Mutating a nanobody against an oxidoreductase C-terminal domain

The target is a bacterial oxidoreductase C-terminal domain-containing protein.

Target sequence: MPWQWSDQYDLKLQMAGIKNECDRTVLRGAPSSQRFCIFHLKEDRLHCVEAINSPQEFASGKQFIAAGARIDVERLGNPAVPLNDAIA

Starting nanobody, numbered sequentially: QVQLVESGGGSVQAGGSLRLSCAASGQNFRIFLMGWFRQAPGKEREGVAALNAFSGRTYYADSVKGRFTVSLDNAKNTVYLQMNSLKPEDTALYYCAALVLVRKSSDNISLETYWGQGTQVTVSA

Computed backbone of the complex, before any changes:
């Protein structure tokens, strides 16, 4: 990262993967809550995760990227659905 | 995209004050953090002050606590840095930075960090 915001800012930003050439984003959580993730997909596979104050979801996102898992977009965007239930 | 434009830099004698401004402009964005960094010649860039746009919580480097105040005008998307009791060691190029949620289309949203071009602050003894 060319910039690192301090953990003291009550915002923990974590990013993994590459956003280039993705065709869709999925928001999980509400930005106003300052606890949410943005998932970047290409052909229903996860390529990048950006997380605000969501370290468990960030770790899962990294695993989904590495596994090349096919994503159920509707479940991924629904915080009531466990994140592991969003993979096919 | 989002553009950040700083203003308010200049020259002042030690003990004086300056007020820096940084205005964010663009479409379909929401600011999460805004802050100020500085870089003196031969030194690494360092964080000076930051503000969480939702909570209003502020953060300061130890070297400026009690002297500098950061604030945000949400209606103008403008962050300010009031710098009081300036010292020669505050001489630096001051940069505004913002962490921003940007929606480029219905299916394209991302977190982006934007930087201004910098404004010079010079404090003479």
């Amino acid at each position: 990262m060319p910039w690192q915001w301090s953990d003291q800012y009550d915002l923990k930003l974590q990013m993994a993967g590459i956003k280039n050439e993705c065709d869709r984003t999925v928001l999980r959580g509400a930005p106003s809550s300052q606890r949410f993730c943005i998932f970047h997909l290409k052909e229903d596979r996860l390529h990048c995760v950006e997380a605000i104050n969501s370290p468990q979801e960030f770790a899962s996102g990294k695993q989904f990227i590495a596994a090349g898992a096919r994503i159920d977009v509707e479940r991924l965007g629904n915080p009531a659905v466990p994140l592991n239930d969003a993979i096919a | 995209q989002v553009q950040l434009v700083e203003s308010g830099g200049g020259s002042v004698q030690a003990g004086g004050s300056l007020r820096l401004s940084c205005a964010a402009s663009g479409q379909n964005f929401r600011i999460f953090l805004m802050g100020w960094f500085r870089q003196a010649p031969g030194k690494e860039r360092e964080g000076v002050a930051a503000l969480n746009a939702f909570s209003g919580r502020t953060y300061y480097a130890d070297s400026v606590k009690g002297r500098f105040t950061v604030s945000l005008d949400n209606a103008k998307n403008t962050v300010y840095l009031q710098m009081n009791s300036l010292k020669p060691e505050d001489t630096a190029l001051y940069y505004c930075a913002a962490l921003v949620l940007v929606r480029k289309s219905s299916d394209n949203i991302s977190l982006e960090t934007y930087w201004g071009q910098g404004t010079q602050v010079t404090v003479s003894a």

All structures and outcomes here are computed by a structural model, so they are plausible predictions that no measurement has confirmed.

Q: What does L33V do in CDR1 of the starting nanobody, our first template?

A: It scores about level, and the template stays. Leucine lies against target W5, Y9 and L11, while the shorter valine reaches only W5. The lost packing has no evident cost.

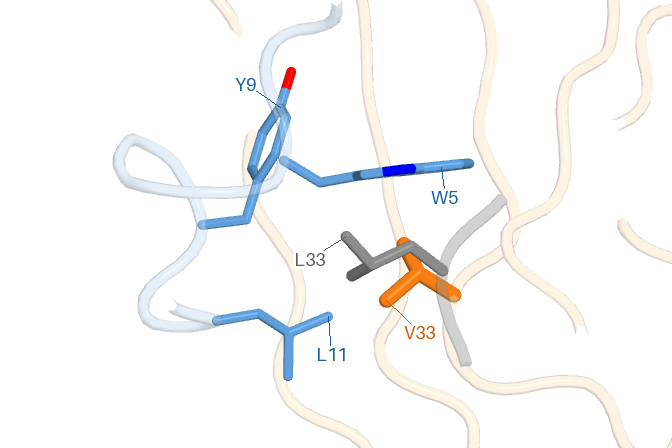
L33V beside target W5, Y9 and L11, with the old side chain gray, the new one orange and target residues blue. Each close-up shows one of several predicted models, with close polar atoms joined by dashes; only those that persist from model to model count as bonds in the text.

Q: What happens with F32P, G35N, S55A and L111V?

A: This step scores far below the template and is dropped. The model cannot place the variant reliably. In the template, F32 rests on target P31 and F36, G35 grazes target W5, S55 hydrogen-bonds to target D10, and CDR3's L111 meets target E50 and I52. Proline may distort CDR1, but no single mutation can be blamed.

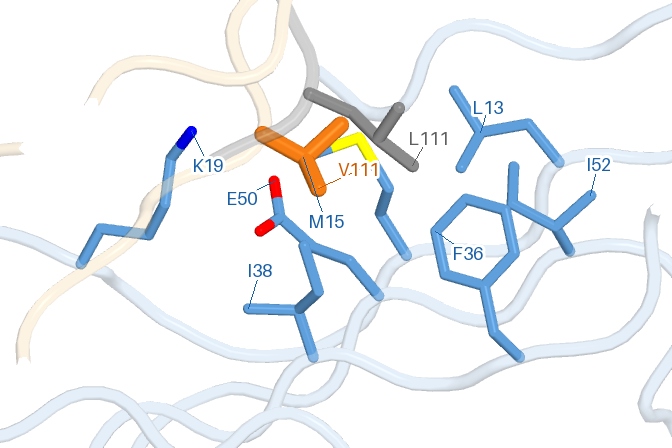
L111V among target L13, F36, I38, E50 and I52.

Q: How do F32D and Y59V fare?

A: They tie with the template and are not kept. Aspartate trades packing on target P31 and F36 for hydrogen bonds to target Q34. In CDR2, valine still touches target Y9 but cannot make tyrosine's bonds to target D10. New contacts from binder R30 and L101 may compensate.

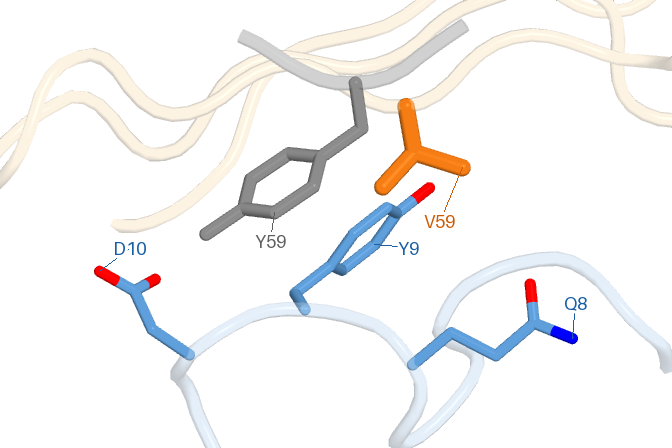
Y59V beside target Q8, Y9 and D10.

Q: What about F54W, S55N, Y59F and L111V?

A: The result is about even, so the template remains. W54 still covers target S32 and Q34, and N55 still bonds to target D10. F59 loses its bonds to that aspartate, but binder R57 gains a salt bridge with it. V111 packs on target L13 instead of E50 and I52, and its tolerance here suggests that it did not cause the second step's drop alone.

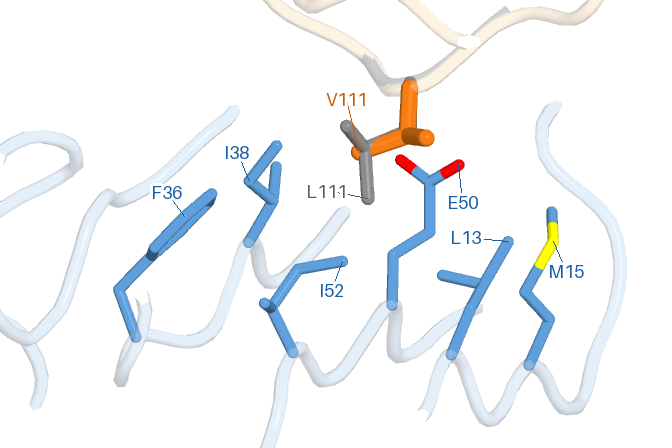
L111V with target L13, F36, I38, E50 and I52.

Q: What comes of N52S and L111K?

A: The pair falls far below the template and is discarded, with no dependable pose to inspect. N52 had bonded to target D10 and Q34, which the shorter serine may not reach. Lysine could also be costly, since it puts a charge into largely nonpolar surroundings.

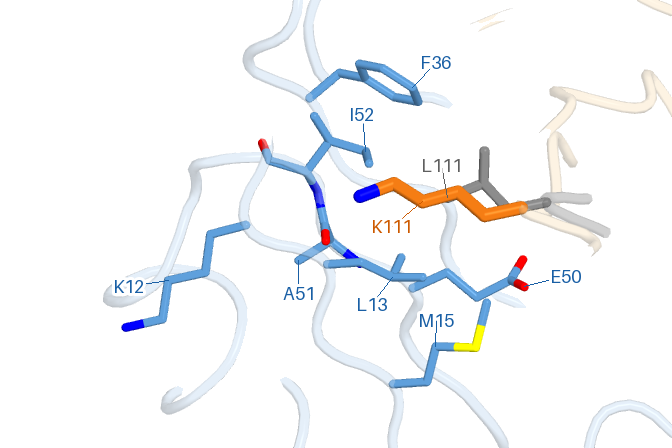
L111K laid onto the earlier design's pose, near target L13, F36, E50 and I52.

Q: How does the design respond to L33E, Y59T, A98V and S110K?

A: It scores far below the template, which stays. Its placement is uncertain, so only the old contacts guide us: Y59 bonded to target D10, A98 brushed target W5, and S110 lay against target K19. Glutamate among target W5, Y9 and L11 is one plausible problem, and lysine beside lysine is another.

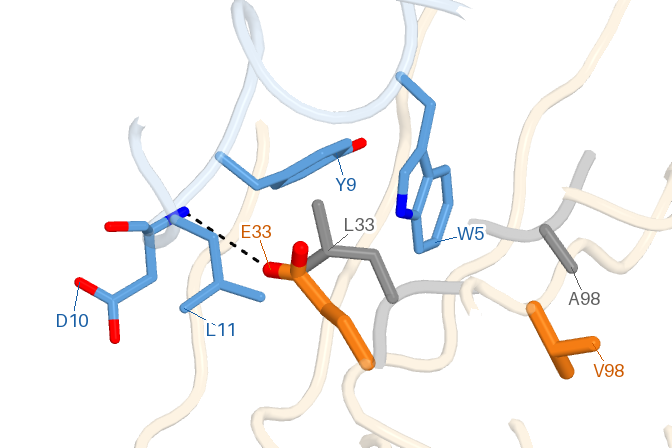
L33E and A98V near target W5, Y9, D10 and L11.

Q: Where do R57K, D107S, L111M and T113R land?

A: They land about level and are set aside. S107 stops packing on target R24 but retains the backbone bonds to target T25, which need no particular side chain. Flexible, nonpolar M111 lies on target I38 and E50. K57 only skims target D10, as arginine did, and R113 preserves the contact with target W3.

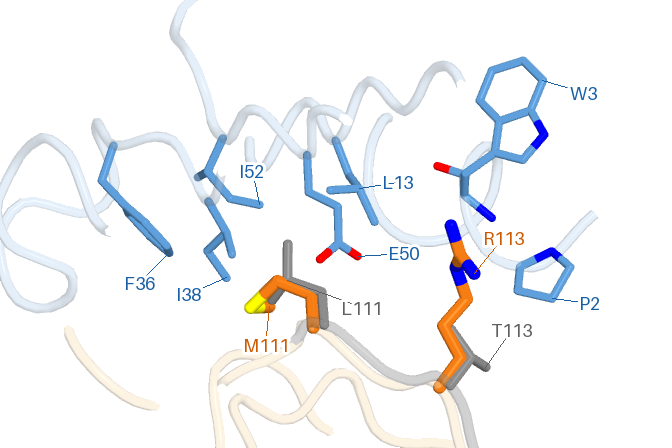
L111M and T113R with target W3, I38, E50 and I52.

Q: What is the effect of F32Y, A50P, S55W and L101Y?

A: The variant scores below the template and is not adopted. Both new tyrosines lose target P31, although Y32 adds target I52 and P50 adds target W5. W55 leans on target Q34 instead of bonding to D10, and binder Y59 loses a bond to the D10 backbone. The added bulk may unsettle both loop regions of the target.

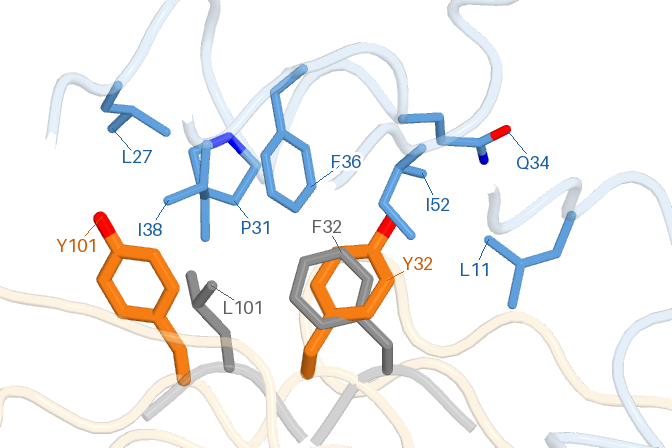
F32Y and L101Y near target P31, F36, I38 and I52.

Q: How do D107S and L111W perform?

A: Far below the template is where they score, and neither is kept. The model finds no trustworthy arrangement. D107S was tolerated in the seventh step, so suspicion falls on tryptophan, which may be too large for leucine's place beside target E50 and I52.

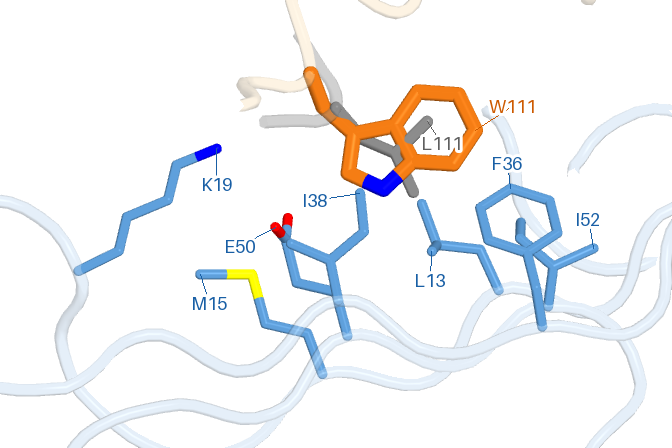
L111W among target L13, F36, I38, E50 and I52.

Q: What does L101F do by itself?

A: It roughly matches the template, which is retained. The ring adds target F36 to leucine's contacts with target P31 and I38. The pose shifts, however: binder L33 leaves target Y9 and L11, and framework F37 moves from target W3 to Q8 and Y9. Gains and losses may cancel.

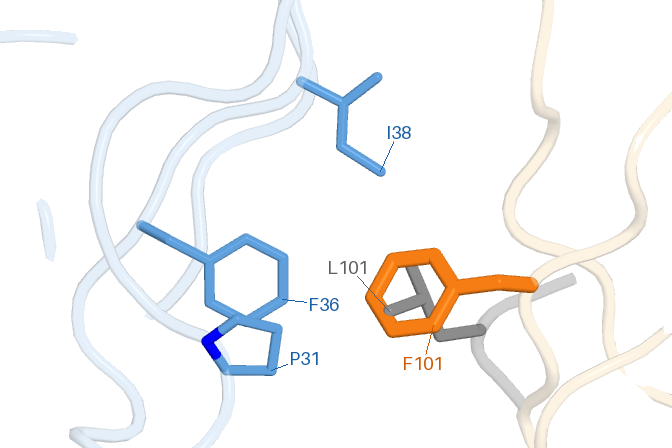
L101F beside target P31, F36 and I38.

Q: What follows from R30I, F32L, L33I and L99F?

A: This step scores above the template and replaces it. I30 settles on target P31, which arginine hardly reached, while L32 makes only light contacts. I33 keeps target W5, Y9 and L11, and F99 stays on target W5 while exchanging L13 for L11. Binder R57 gains a salt bridge to target D10 and N52 a bond to the Y9 backbone, though L111 loses its bond to target K19. Nonpolar side chains may fit better in this combination, but the credit cannot be divided.

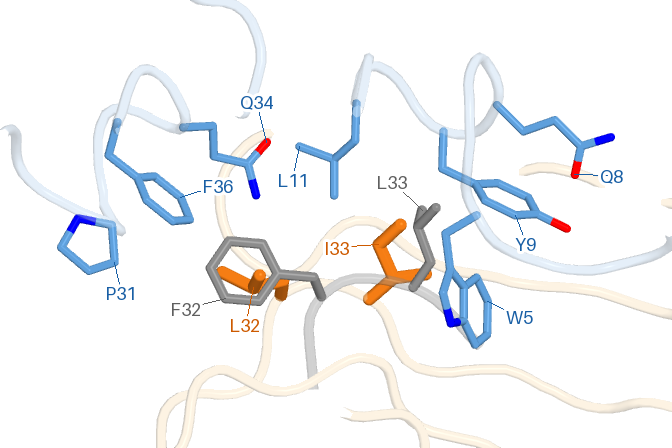
L33I and F32L with target W5, Y9, L11, P31, Q34 and F36.

Q: What does F54K do in CDR2?

A: It scores above the template and is carried forward. Phenylalanine lay on target S32 and Q34, whereas lysine lies along S33 and Q34. Binder L32 now packs on target L11 and Q34, with a backbone bond to the latter. A flexible, charged side chain may suit this polar edge and let CDR1 sit closer.

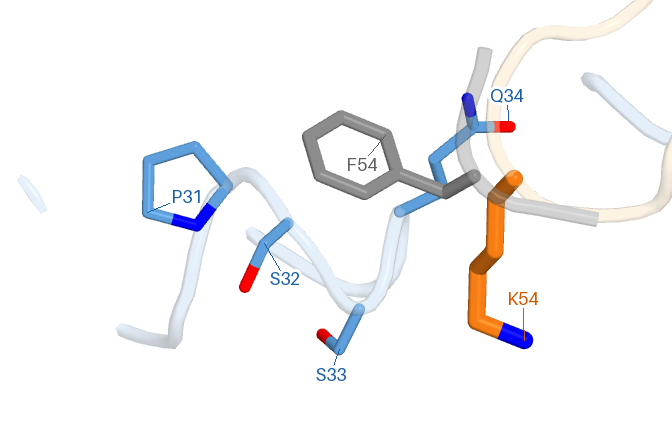
F54K beside target S32, S33 and Q34.

Q: How do I33W, Y59M, F99M and S110I compare?

A: There is little difference, and the template holds. W33 exchanges target Y9 for W5, and M59 extends from target Y9 to W3 and W5. M99 makes only faint contact where phenylalanine packed on target L11, and I110 finds no lasting partner. Binder L32 also loses target L11 and Q34, so the packing seems merely redistributed.

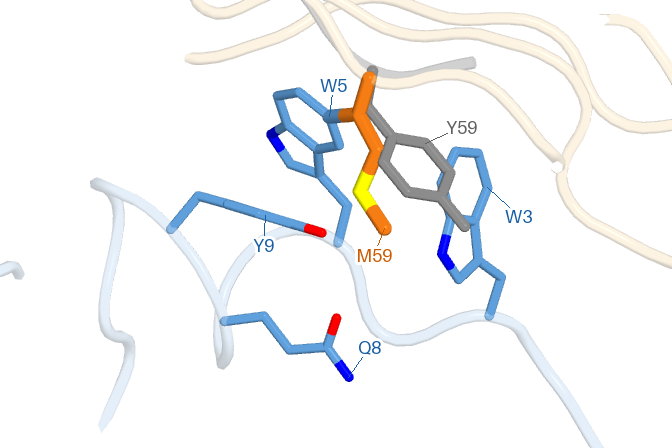
Y59M with target W3, W5, Q8 and Y9.

Q: What happens with K54G and Y59F?

A: They score on a par with the template and are left behind. Glycine gives up most of lysine's contact with target S33 and Q34, while F59 stays on target Y9 and adds D10. Binder S55 loses its bond to target D10. Lysine thus looks dispensable, and its earlier benefit may have come from removing the ring.

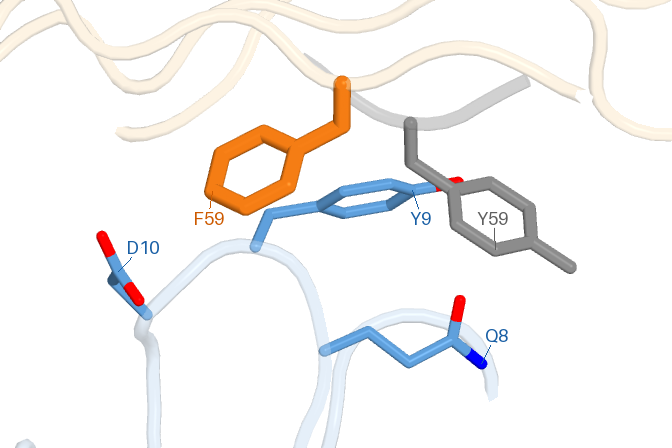
Y59F beside target Q8, Y9 and D10.

Q: What about T113E in CDR3?

A: The score hardly moves, and threonine stays. It has no stable contact in this template, whereas glutamate reaches target P2 and W3. The added contact brings no evident benefit, perhaps because the acid finds no charged partner.

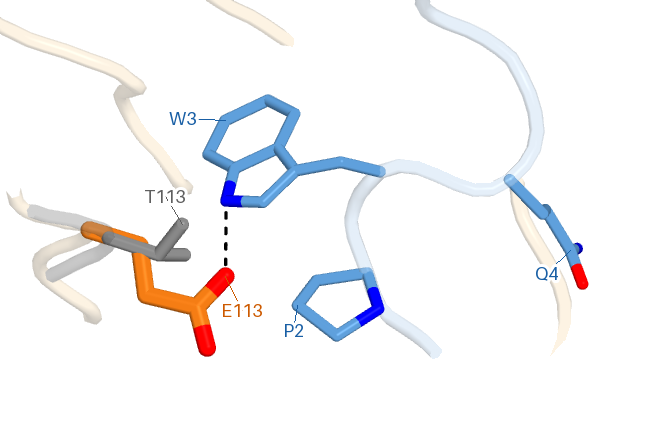
T113E beside target P2, W3 and Q4.

Q: How do R57P and D107T fare?

A: They come out about even and are not kept. The salt bridges from R57 to target D10 and from D107 to target R24 both disappear. T107 still packs on target R24 and makes backbone bonds to T25, while binder N52 and K54 gain bonds to the target backbone. Neither salt bridge appears essential.

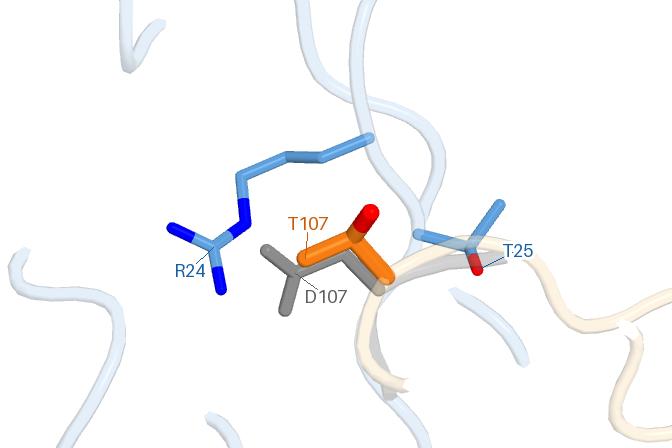
D107T beside target R24 and T25.

Q: What do A98V and I109Y bring?

A: They score alongside the template, which stays. V98 just brushes target W5, where alanine had no steady contact. Y109 repeats isoleucine's packing on target L27 and I38 and its backbone bond to T25, so the larger side chain finds no new partner.

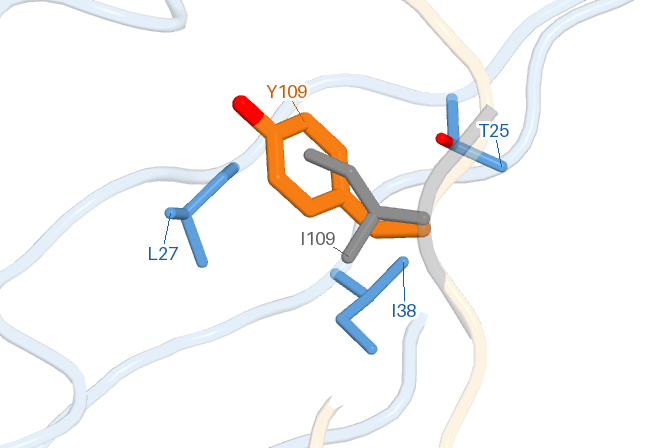
I109Y with target T25, L27 and I38.

Q: What is the result of L32K and L111F?

A: The variant scores far below the template and is dropped. K32 stays on target L11 and F36 but swaps Q34 for bonds to the P31 and S33 backbone. F111 adds target L13 to leucine's partners. Elsewhere, binder S55 loses its bond to target D10 and D107 its salt bridge to target R24, though both losses were tolerated before. The contacts do not explain so large a fall; a partly buried charge or a crowded ring might.

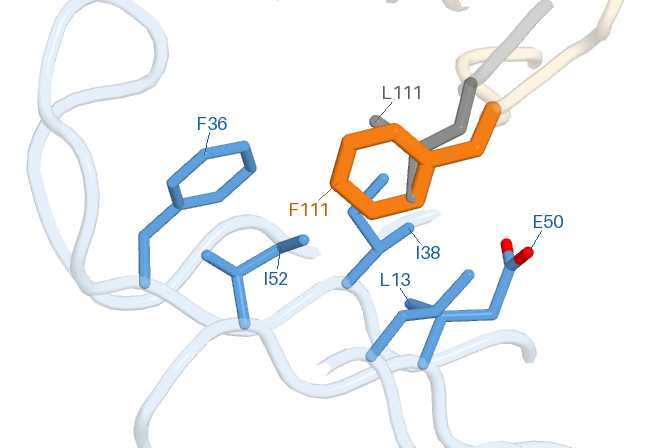
L111F among target L13, F36, I38, E50 and I52.

Q: How do L101F and I109V perform?

A: Together they score above the template and become the new one. F101 keeps target P31, F36 and I38 and adds L27. The smaller V109 releases target L27 while retaining I38 and its backbone bond to T25. Valine may make room for the ring, although L101F alone was tested only on an earlier template, so the other intervening mutations could matter too.

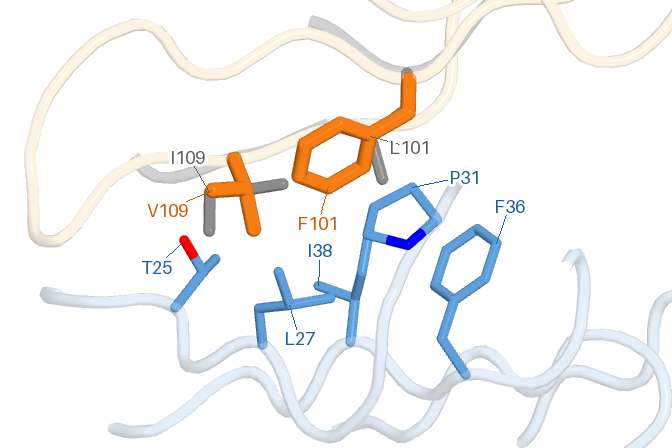
L101F and I109V with target T25, L27, P31, F36 and I38.

The best design carries R30I, F32L, L33I, F54K, L99F, L101F and I109V. It scores far above the start, with a confidently predicted interface.

Final sequence: QVQLVESGGGSVQAGGSLRLSCAASGQNFIILIMGWFRQAPGKEREGVAALNAKSGRTYYADSVKGRFTVSLDNAKNTVYLQMNSLKPEDTALYYCAAFVFVRKSSDNVSLETYWGQGTQVTVSA

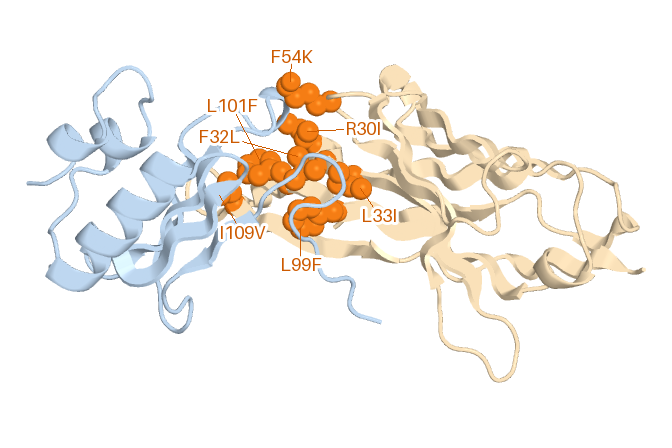
The final complex, with the target pale blue, the binder pale orange and side chains that differ from the start as orange spheres.

The predictions favor nonpolar cover on two target patches. Target W5, Y9 and L11 take binder I33 and F99, with framework F37 and W115 on target W3 nearby. Target L27, P31, F36 and I38 take binder F101, flanked by the aliphatic I30, L32 and V109. Binder position 111, against target F36, I38, E50 and I52, appears to suit a moderate nonpolar side chain such as leucine, valine or methionine.

Around target D10 and Q34, the predictions favor polar groups such as binder N52, S55 and R57, with lysine or glycine rather than phenylalanine at binder position 54. The backbones of binder residues 107 and 109 hold target T25 and tolerate varied side chains. The mutations to be wary of are lysine or aromatic rings at binder position 111, proline or lysine at 32, and glutamate at 33, although each scored poorly only in combination with others.